# Fitting a minibinder to a mixed surface on DsrE

A site that puts aliphatic side chains beside amides and positive charges poses an awkward chemical problem: a binder has to cover the hydrocarbon without stranding polar groups away from water. The target here was such a site on the bacterial sulfur reduction protein DsrE, and the binder was a helical protein of 64 residues. All structures and effects on binding were computed, with each verdict resting on how a structure prediction model rated the interface, and nothing was measured.

Target sequence: MREYRVVLHINETERWQVALGNAVNLLKAVGDQAQVICLANGNAVISYENKETVAAMGELAGKGVVFQACRNSMRKMKENNKIAIDEQGLPDFVQVVPAGILALIEHQQAGYAYVKP

Starting binder: SNYISEDDFDMDPEELYEALKEIIARMRAKGASKAEIEQTLQFVLNIFDNDDGVAEIVQRLLAQ

Co-folded model of the target and the binder:
């Protein structure tokens, strides 16, 4: 059975709409053959407190899309008052990774194609 | 570009160097070839859009 493993790298809030659209389109094209990770670092972690974006993410998480947040980015955005939540306030479906770049390397080694929408 | 921006994983150049050095050490311990290590470092450079500072880090690691 053919699998499509993709990691979508989001590092700006404005790129989330394209990234989520890419995930939707991949799921429409290949269904359960898709394994999709959305990894957010930098400013992109701010969107994890946006109600409308989180609702869209949650629908995709219910279809098996994995959402990840870089811990270093969450800490920095909180310290700089760019986000009101900390990692404890992330949506239930969001996984925390200690360092986003290391997670991307591990995903690539696990066979995920890297896409930056 | 000559620096890793604060939005790029919140790592300064020396933190990135040490993190990659640790990854390479783990790859070597698992029997990774030189070509596999080079491919991983090329992937990192691609993530950073061939940033000159990252390219210098990659060159330092390849020289080891």
């Amino acid at each position: 059975m053919r699998e499509y493993r993709v990691v979508l790298h989001i590092n700006e809030t404005e790129r989330w709409q394209v990234a989520l659209g890419n995930a939707v389109n991949l799921l429409k094209a290949v269904g359960d053959q898709a394994q999709v990770i959305c990894l957010a670092n930098g400013n992109a972690v701010i969107s994890y407190e946006n109600k409308e974006t989180v609702a869209a993410m949650g629908e995709l998480a219910g279809k098996g899309v994995v959402f990840q947040a870089c811990r270093n980015s969450m800490r920095k955005m909180k310290e700089n008052n760019k986000i009101a939540i900390d990692e404890q306030g992330l949506p239930d479906f969001v996984q925390v990774v200690p360092a986003g770049i290391l997670a991307l390397i591990e995903h690539q080694q696990a066979g995920y194609a890297y896409v930056k929408p | 570009s000559n620096y890793i921006s604060e939005d790029d994983f919140d790592m300064d150049p020396e933190e990135l160097y040490e993190a990659l050095k640790e990854i390479i050490a783990r790859m070597r311990a698992k029997g990774a070839s030189k070509a596999e290590i080079e491919q991983t470092l090329q992937f990192v450079l691609n993530i950073f859009d061939n940033d000159d500072g990252v390219a210098e880090i990659v060159q330092r690691l390849l020289a080891q």

In the starting model, the binder's first two helices lay against a target helix bearing Ile101, Leu102, Leu104, Ile105 and Gln108, with Tyr114 on a strand alongside. The binder's acidic N-terminal loop reached toward the target's Asn41, Asn72 and Lys76. Each candidate carried one replacement and was compared with the parent sequence, meaning the best design up to that point.

## F43K

Phe43, on the binder's second helix, rested against the target's Leu104, Ile105, Gln108 and Tyr114. With lysine there, predicted affinity was essentially unchanged. Lys43 kept only Gln108, and the binder's Phe9 lost much of its packing, but its Asp10 gained hydrogen bonds to the target's Asn41 and Ser73 and a contact with Cys70. These gains may have offset the losses. The starting design remained the parent.

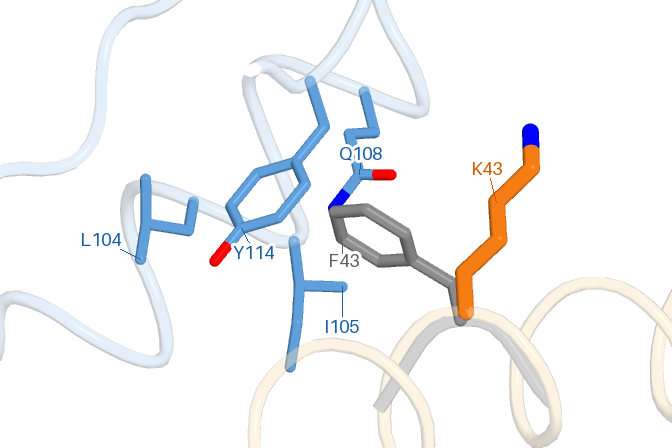
F43K beside the target's Leu104, Ile105, Gln108 and Tyr114, with the old side chain gray, the new one orange and target residues blue. Throughout, dashed lines are the polar contacts of just the one model drawn; the description keeps to bonds found in a majority of the models.

## M27F

Met27, on the binder's first helix, only grazed the target's Gln109. The phenylalanine candidate was inferior by the score and was dropped. Its ring did pack against the target's Ile105 and Gln109, but the binder's Glu6 lost its packing against Lys76. The rigid ring may have shifted the binder; in any case, added contact did not mean a better interface.

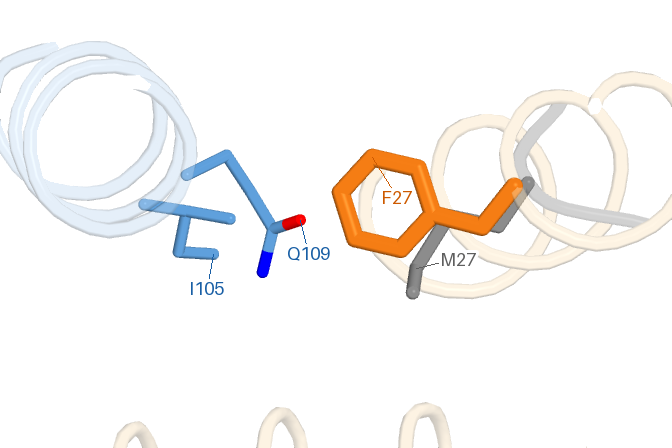
M27F with the target's Ile105 and Gln109.

## F43L

Leucine was next placed at binder position 43, where phenylalanine covered the target's Leu104, Ile105, Gln108 and Tyr114. Predicted affinity fell sharply, and the binder could no longer be placed reliably. Since lysine had been tolerated, loss of the ring cannot be the whole explanation. Perhaps a short, branched side chain lacked the reach that phenylalanine and lysine share. Phe43 stayed.

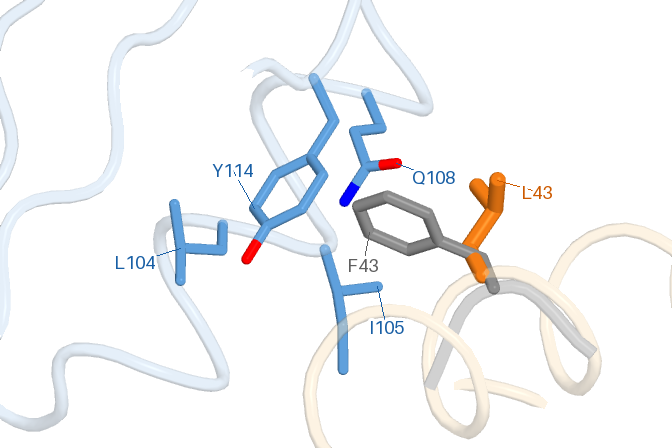
F43L with the target's Leu104, Ile105, Gln108 and Tyr114.

## F9Y

Phe9, in the binder's loop, nestled among the target's Asn41, Gly100, Ile101 and Leu104. Adding a hydroxyl to make tyrosine left predicted affinity about level. Tyr9 gave up those contacts and merely brushed the target's Lys76, which lost its packing with the binder's Glu6. The contacts do not explain why this cost so little, and the parent was retained.

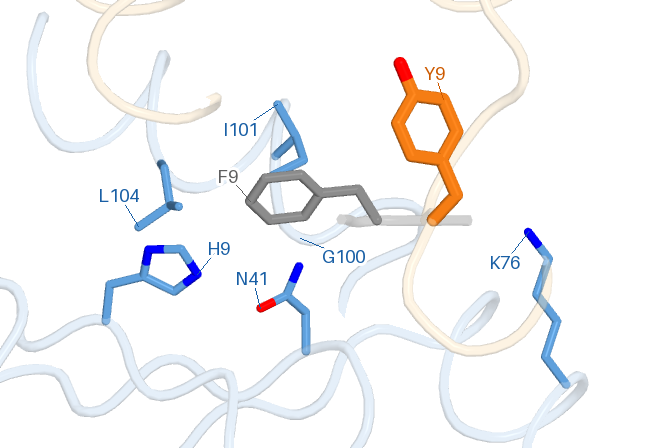
F9Y with the target's His9, Asn41, Lys76, Gly100, Ile101 and Leu104.

## F43Y

The same hydroxyl was added to the binder's Phe43, over the target's Leu104, Ile105, Gln108 and Tyr114. By the score, this candidate was comparable to the parent. Tyr43 preserved the packing and hydrogen-bonded to the backbone of Leu104, while the binder's Asp10 bonded to the backbone of the target's Ser73. Such bonds may only repay the cost of removing polar groups from water. Tyrosine was not adopted.

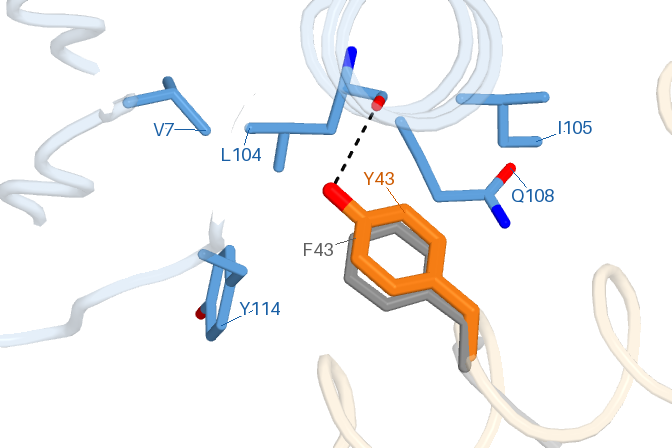
F43Y with the target's Val7, Leu104, Ile105, Gln108 and Tyr114.

## V44I

Val44, on the binder's second helix, touched the target's Ile105. Lengthening it to isoleucine lowered predicted affinity, so valine was kept. Ile44 found no additional partner, and the binder's Glu6 lost both its packing and its salt bridge with the target's Lys76. One reading is that the extra carbon crowded an already close fit.

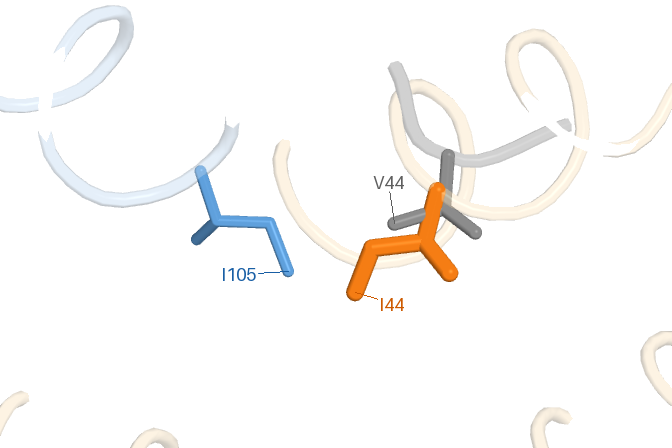
V44I next to the target's Ile105.

## L20N

Leu20, on the binder's first helix, made only glancing contact with the target's Ile105. Asparagine proved far inferior by the score, gave no dependable binding geometry and was discarded. So light a contact hardly accounts for that. More likely the leucine helped hold the binder's own helices together, a job poorly suited to a polar amide with low helix propensity.

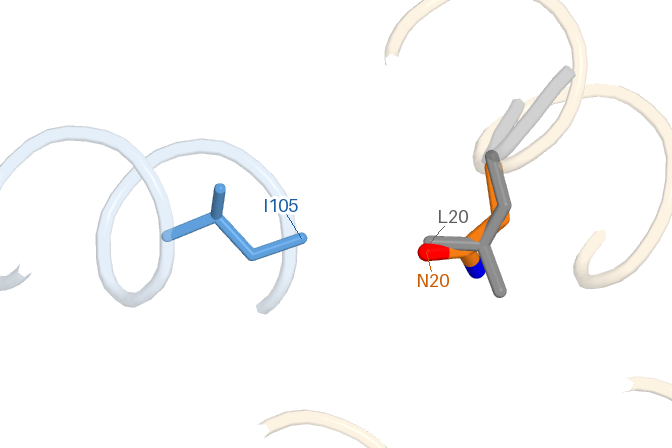
L20N near the target's Ile105.

## D10G

Asp10, in the binder's loop, lay against the target's Asn72 and Lys76 without forming a salt bridge. When glycine replaced it, predicted affinity was much higher, and D10G entered the parent sequence.

Gly10 only skimmed the target's Asn72, Ser73, Arg75 and Lys76, and the binder's Glu6 lost its packing and salt bridge with Lys76, so the contacts do not explain the gain. Glycine may have allowed a backbone conformation that aspartate disfavors, or spared the loop from partly burying a carboxylate. Evidently the Glu6 salt bridge was dispensable in this setting.

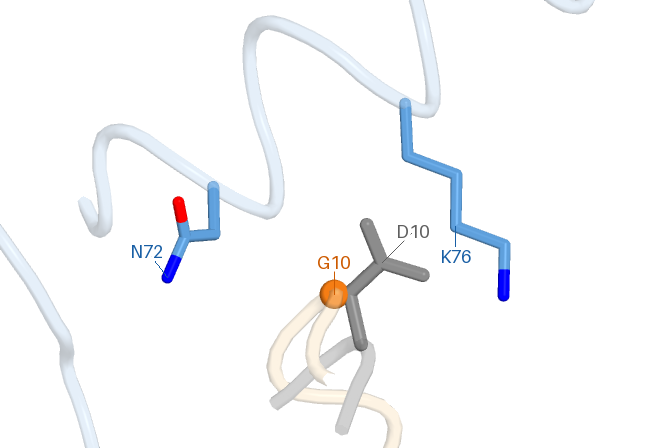
D10G with the target's Asn72 and Lys76.

## A19L

Ala19, on the binder's first helix, met the target's Leu102. The leucine candidate was superior by the score, making D10G+A19L the parent sequence. Leu19 made only faint contact with the target's Ala99 and Ile101, too little to explain the result by itself. A larger nonpolar side chain could have helped shield the edge of this aliphatic patch or steadied the binder's fold.

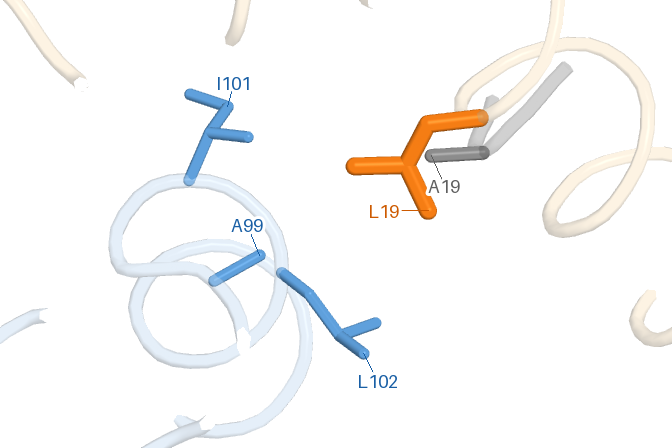
A19L with the target's Ala99, Ile101 and Leu102.

## V44R

In this parent, the binder's Val44 touched both Ile101 and Ile105 of the target. Arginine brought a steep drop in predicted affinity, and no trustworthy arrangement of the complex emerged. A long, charged side chain presumably found neither room nor solvation between these aliphatic surfaces. The replacement was rejected.

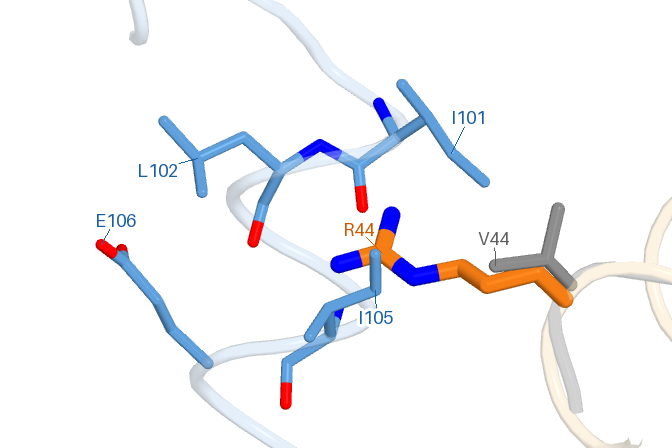
V44R, with the variant laid onto the earlier design's pose, beside the target's Ile101, Leu102, Ile105 and Glu106.

## D7N

The binder's loop residue Asp7 now formed a salt bridge with the target's Lys82. Neutralizing it to asparagine made no appreciable difference to predicted affinity. Asn7 held no persistent contact with the target, which suggests that the ion pair had contributed little, as is common where water competes for both charges. The parent kept its aspartate.

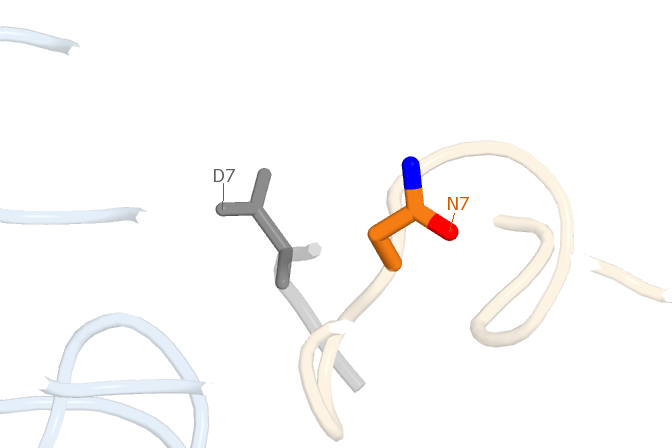
D7N, with the old binder laid onto the new pose and no target residue near enough to draw.

## V44I in the D10G+A19L background

Isoleucine was tried again at binder position 44, this time where valine contacted the target's Ile101 as well as Ile105. Predicted affinity was lower than the parent's, and Val44 stayed. Ile44 retained Ile105 but lost Ile101, so the larger residue reached less of the target. Together with the earlier isoleucine and arginine candidates, this pointed to a tight limit on size.

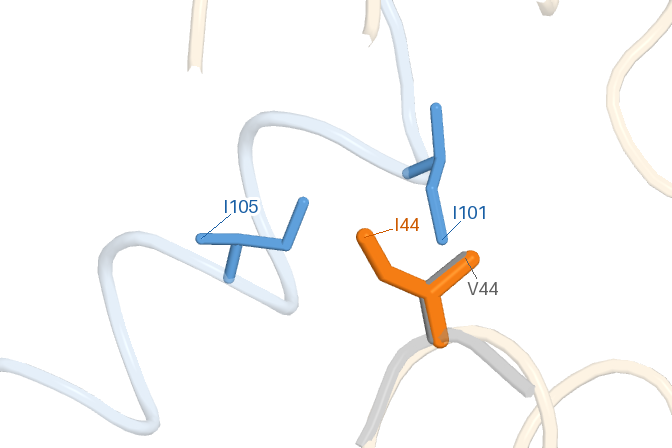
V44I with the target's Ile101 and Ile105.

## I23V

Ile23, on the binder's first helix, leaned on the target's Leu102 and Ile105. Trimming it to valine raised predicted affinity, and the parent sequence became D10G+A19L+I23V. Val23 kept only Ile105, but the binder's Leu19, a helical turn away, now packed properly against the target's Ile101 and Leu102. The smaller residue probably made room for its neighbor to settle. Whether valine would help without Leu19 was not tested.

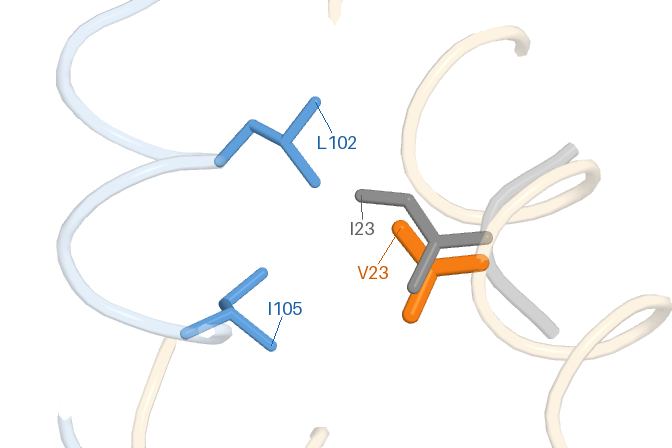
I23V with the target's Leu102 and Ile105.

## F9L

The binder's Phe9, still seated against the target's Asn41, Gly100, Ile101 and Leu104, was changed to leucine. This candidate was markedly inferior by the score and was set aside. Leu9 left the hydrophobic patch and made only light contact with the target's Asn41, Cys70, Asn72 and Ser73. An aromatic ring may suit this position best, although tyrosine had also lost the original contacts without penalty. That test used an earlier parent, so the loop may have come to depend on Phe9 only later.

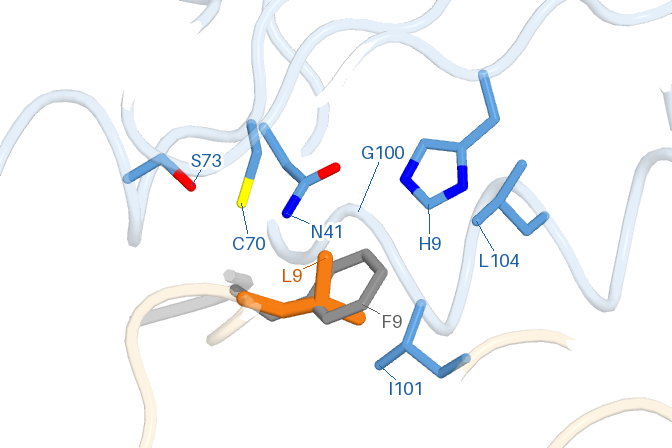
F9L with the target's His9, Asn41, Cys70, Ser73, Gly100, Ile101 and Leu104.

## R60E

Arg60, on the binder's third helix, had no lasting contact with the target. Reversing its charge with glutamate left predicted affinity much as it was. Glu60 also stayed clear of the target, probably too far away for its charge to matter, and the parent stood.

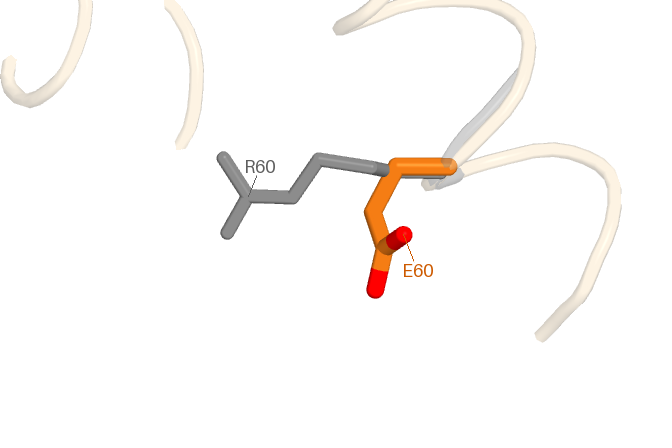
R60E, with no target residue close enough to draw.

## E56A

Glu56, on the same binder helix, likewise had no regular partner on the target. The alanine candidate was on a par with the parent by the score and was not carried forward. Ala56 made no contact either, and the lost carboxylate apparently had little bearing on the interface.

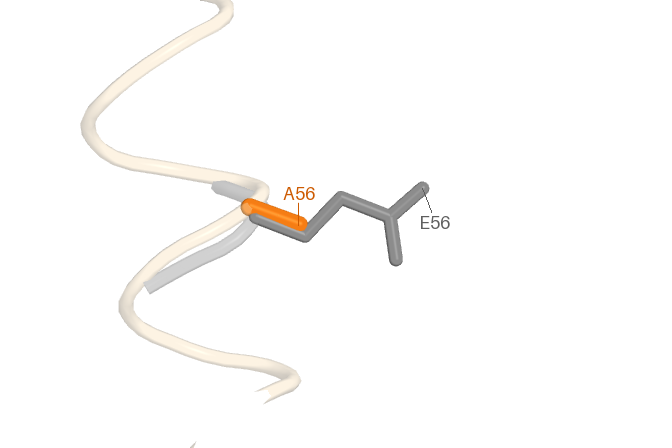
E56A, with no target residue within drawing range.

## Q59A

Gln59 was another residue of the binder's third helix that did not engage the target. Predicted affinity held about steady with alanine. Ala59 remained out of contact, consistent with this helix serving as scaffolding, and the parent was unchanged.

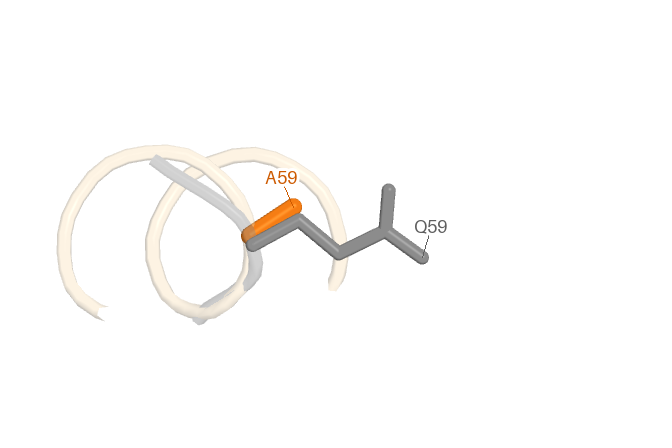
Q59A, with no target residue nearby to show.

## What this target wants from a binder

The best design was D10G+A19L+I23V, far superior to the start by the score and with a confidently predicted interface.

Final binder: SNYISEDDFGMDPEELYELLKEVIARMRAKGASKAEIEQTLQFVLNIFDNDDGVAEIVQRLLAQ

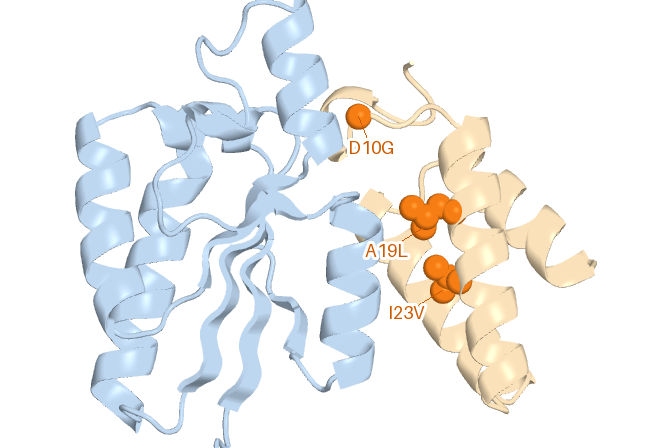
The whole final complex, with the target pale blue, the binder pale orange and the side chains that differ from the start as orange spheres.

The predictions favored close nonpolar coverage of the target's Ile101, Leu102, Leu104, Ile105 and Tyr114. From the binder's first helix, Leu16 and Leu19 met Ile101, with Leu19 also covering Leu102 and Val23 covering Ile105. From the second, Phe43 and Ile47 spanned Leu104 and Tyr114, Val44 met Ile105, and Phe48 met Ile101, though positions 16, 47 and 48 were never varied. Size mattered: the calculations preferred leucine at 19, the compact valine at 23 and 44, and a side chain with reach at 43, whether phenylalanine, tyrosine or lysine.

In the binder's loop, the predictions favored glycine at 10 and retaining Phe9 against the target's Asn41, Gly100, Ile101 and Leu104. The binder's Asp8 made backbone hydrogen bonds with the target's Asn41 and Gly42, and Glu6 again lay against Lys76. The salt bridge from Asp7 to the target's Lys82 appeared optional, and binder positions 56, 59 and 60 accepted the replacements tried.

By the same predictions, a binder should avoid leucine at 9 or 43, a polar amide in place of Leu20, a bulky ring at 27, and extra size or charge at 44.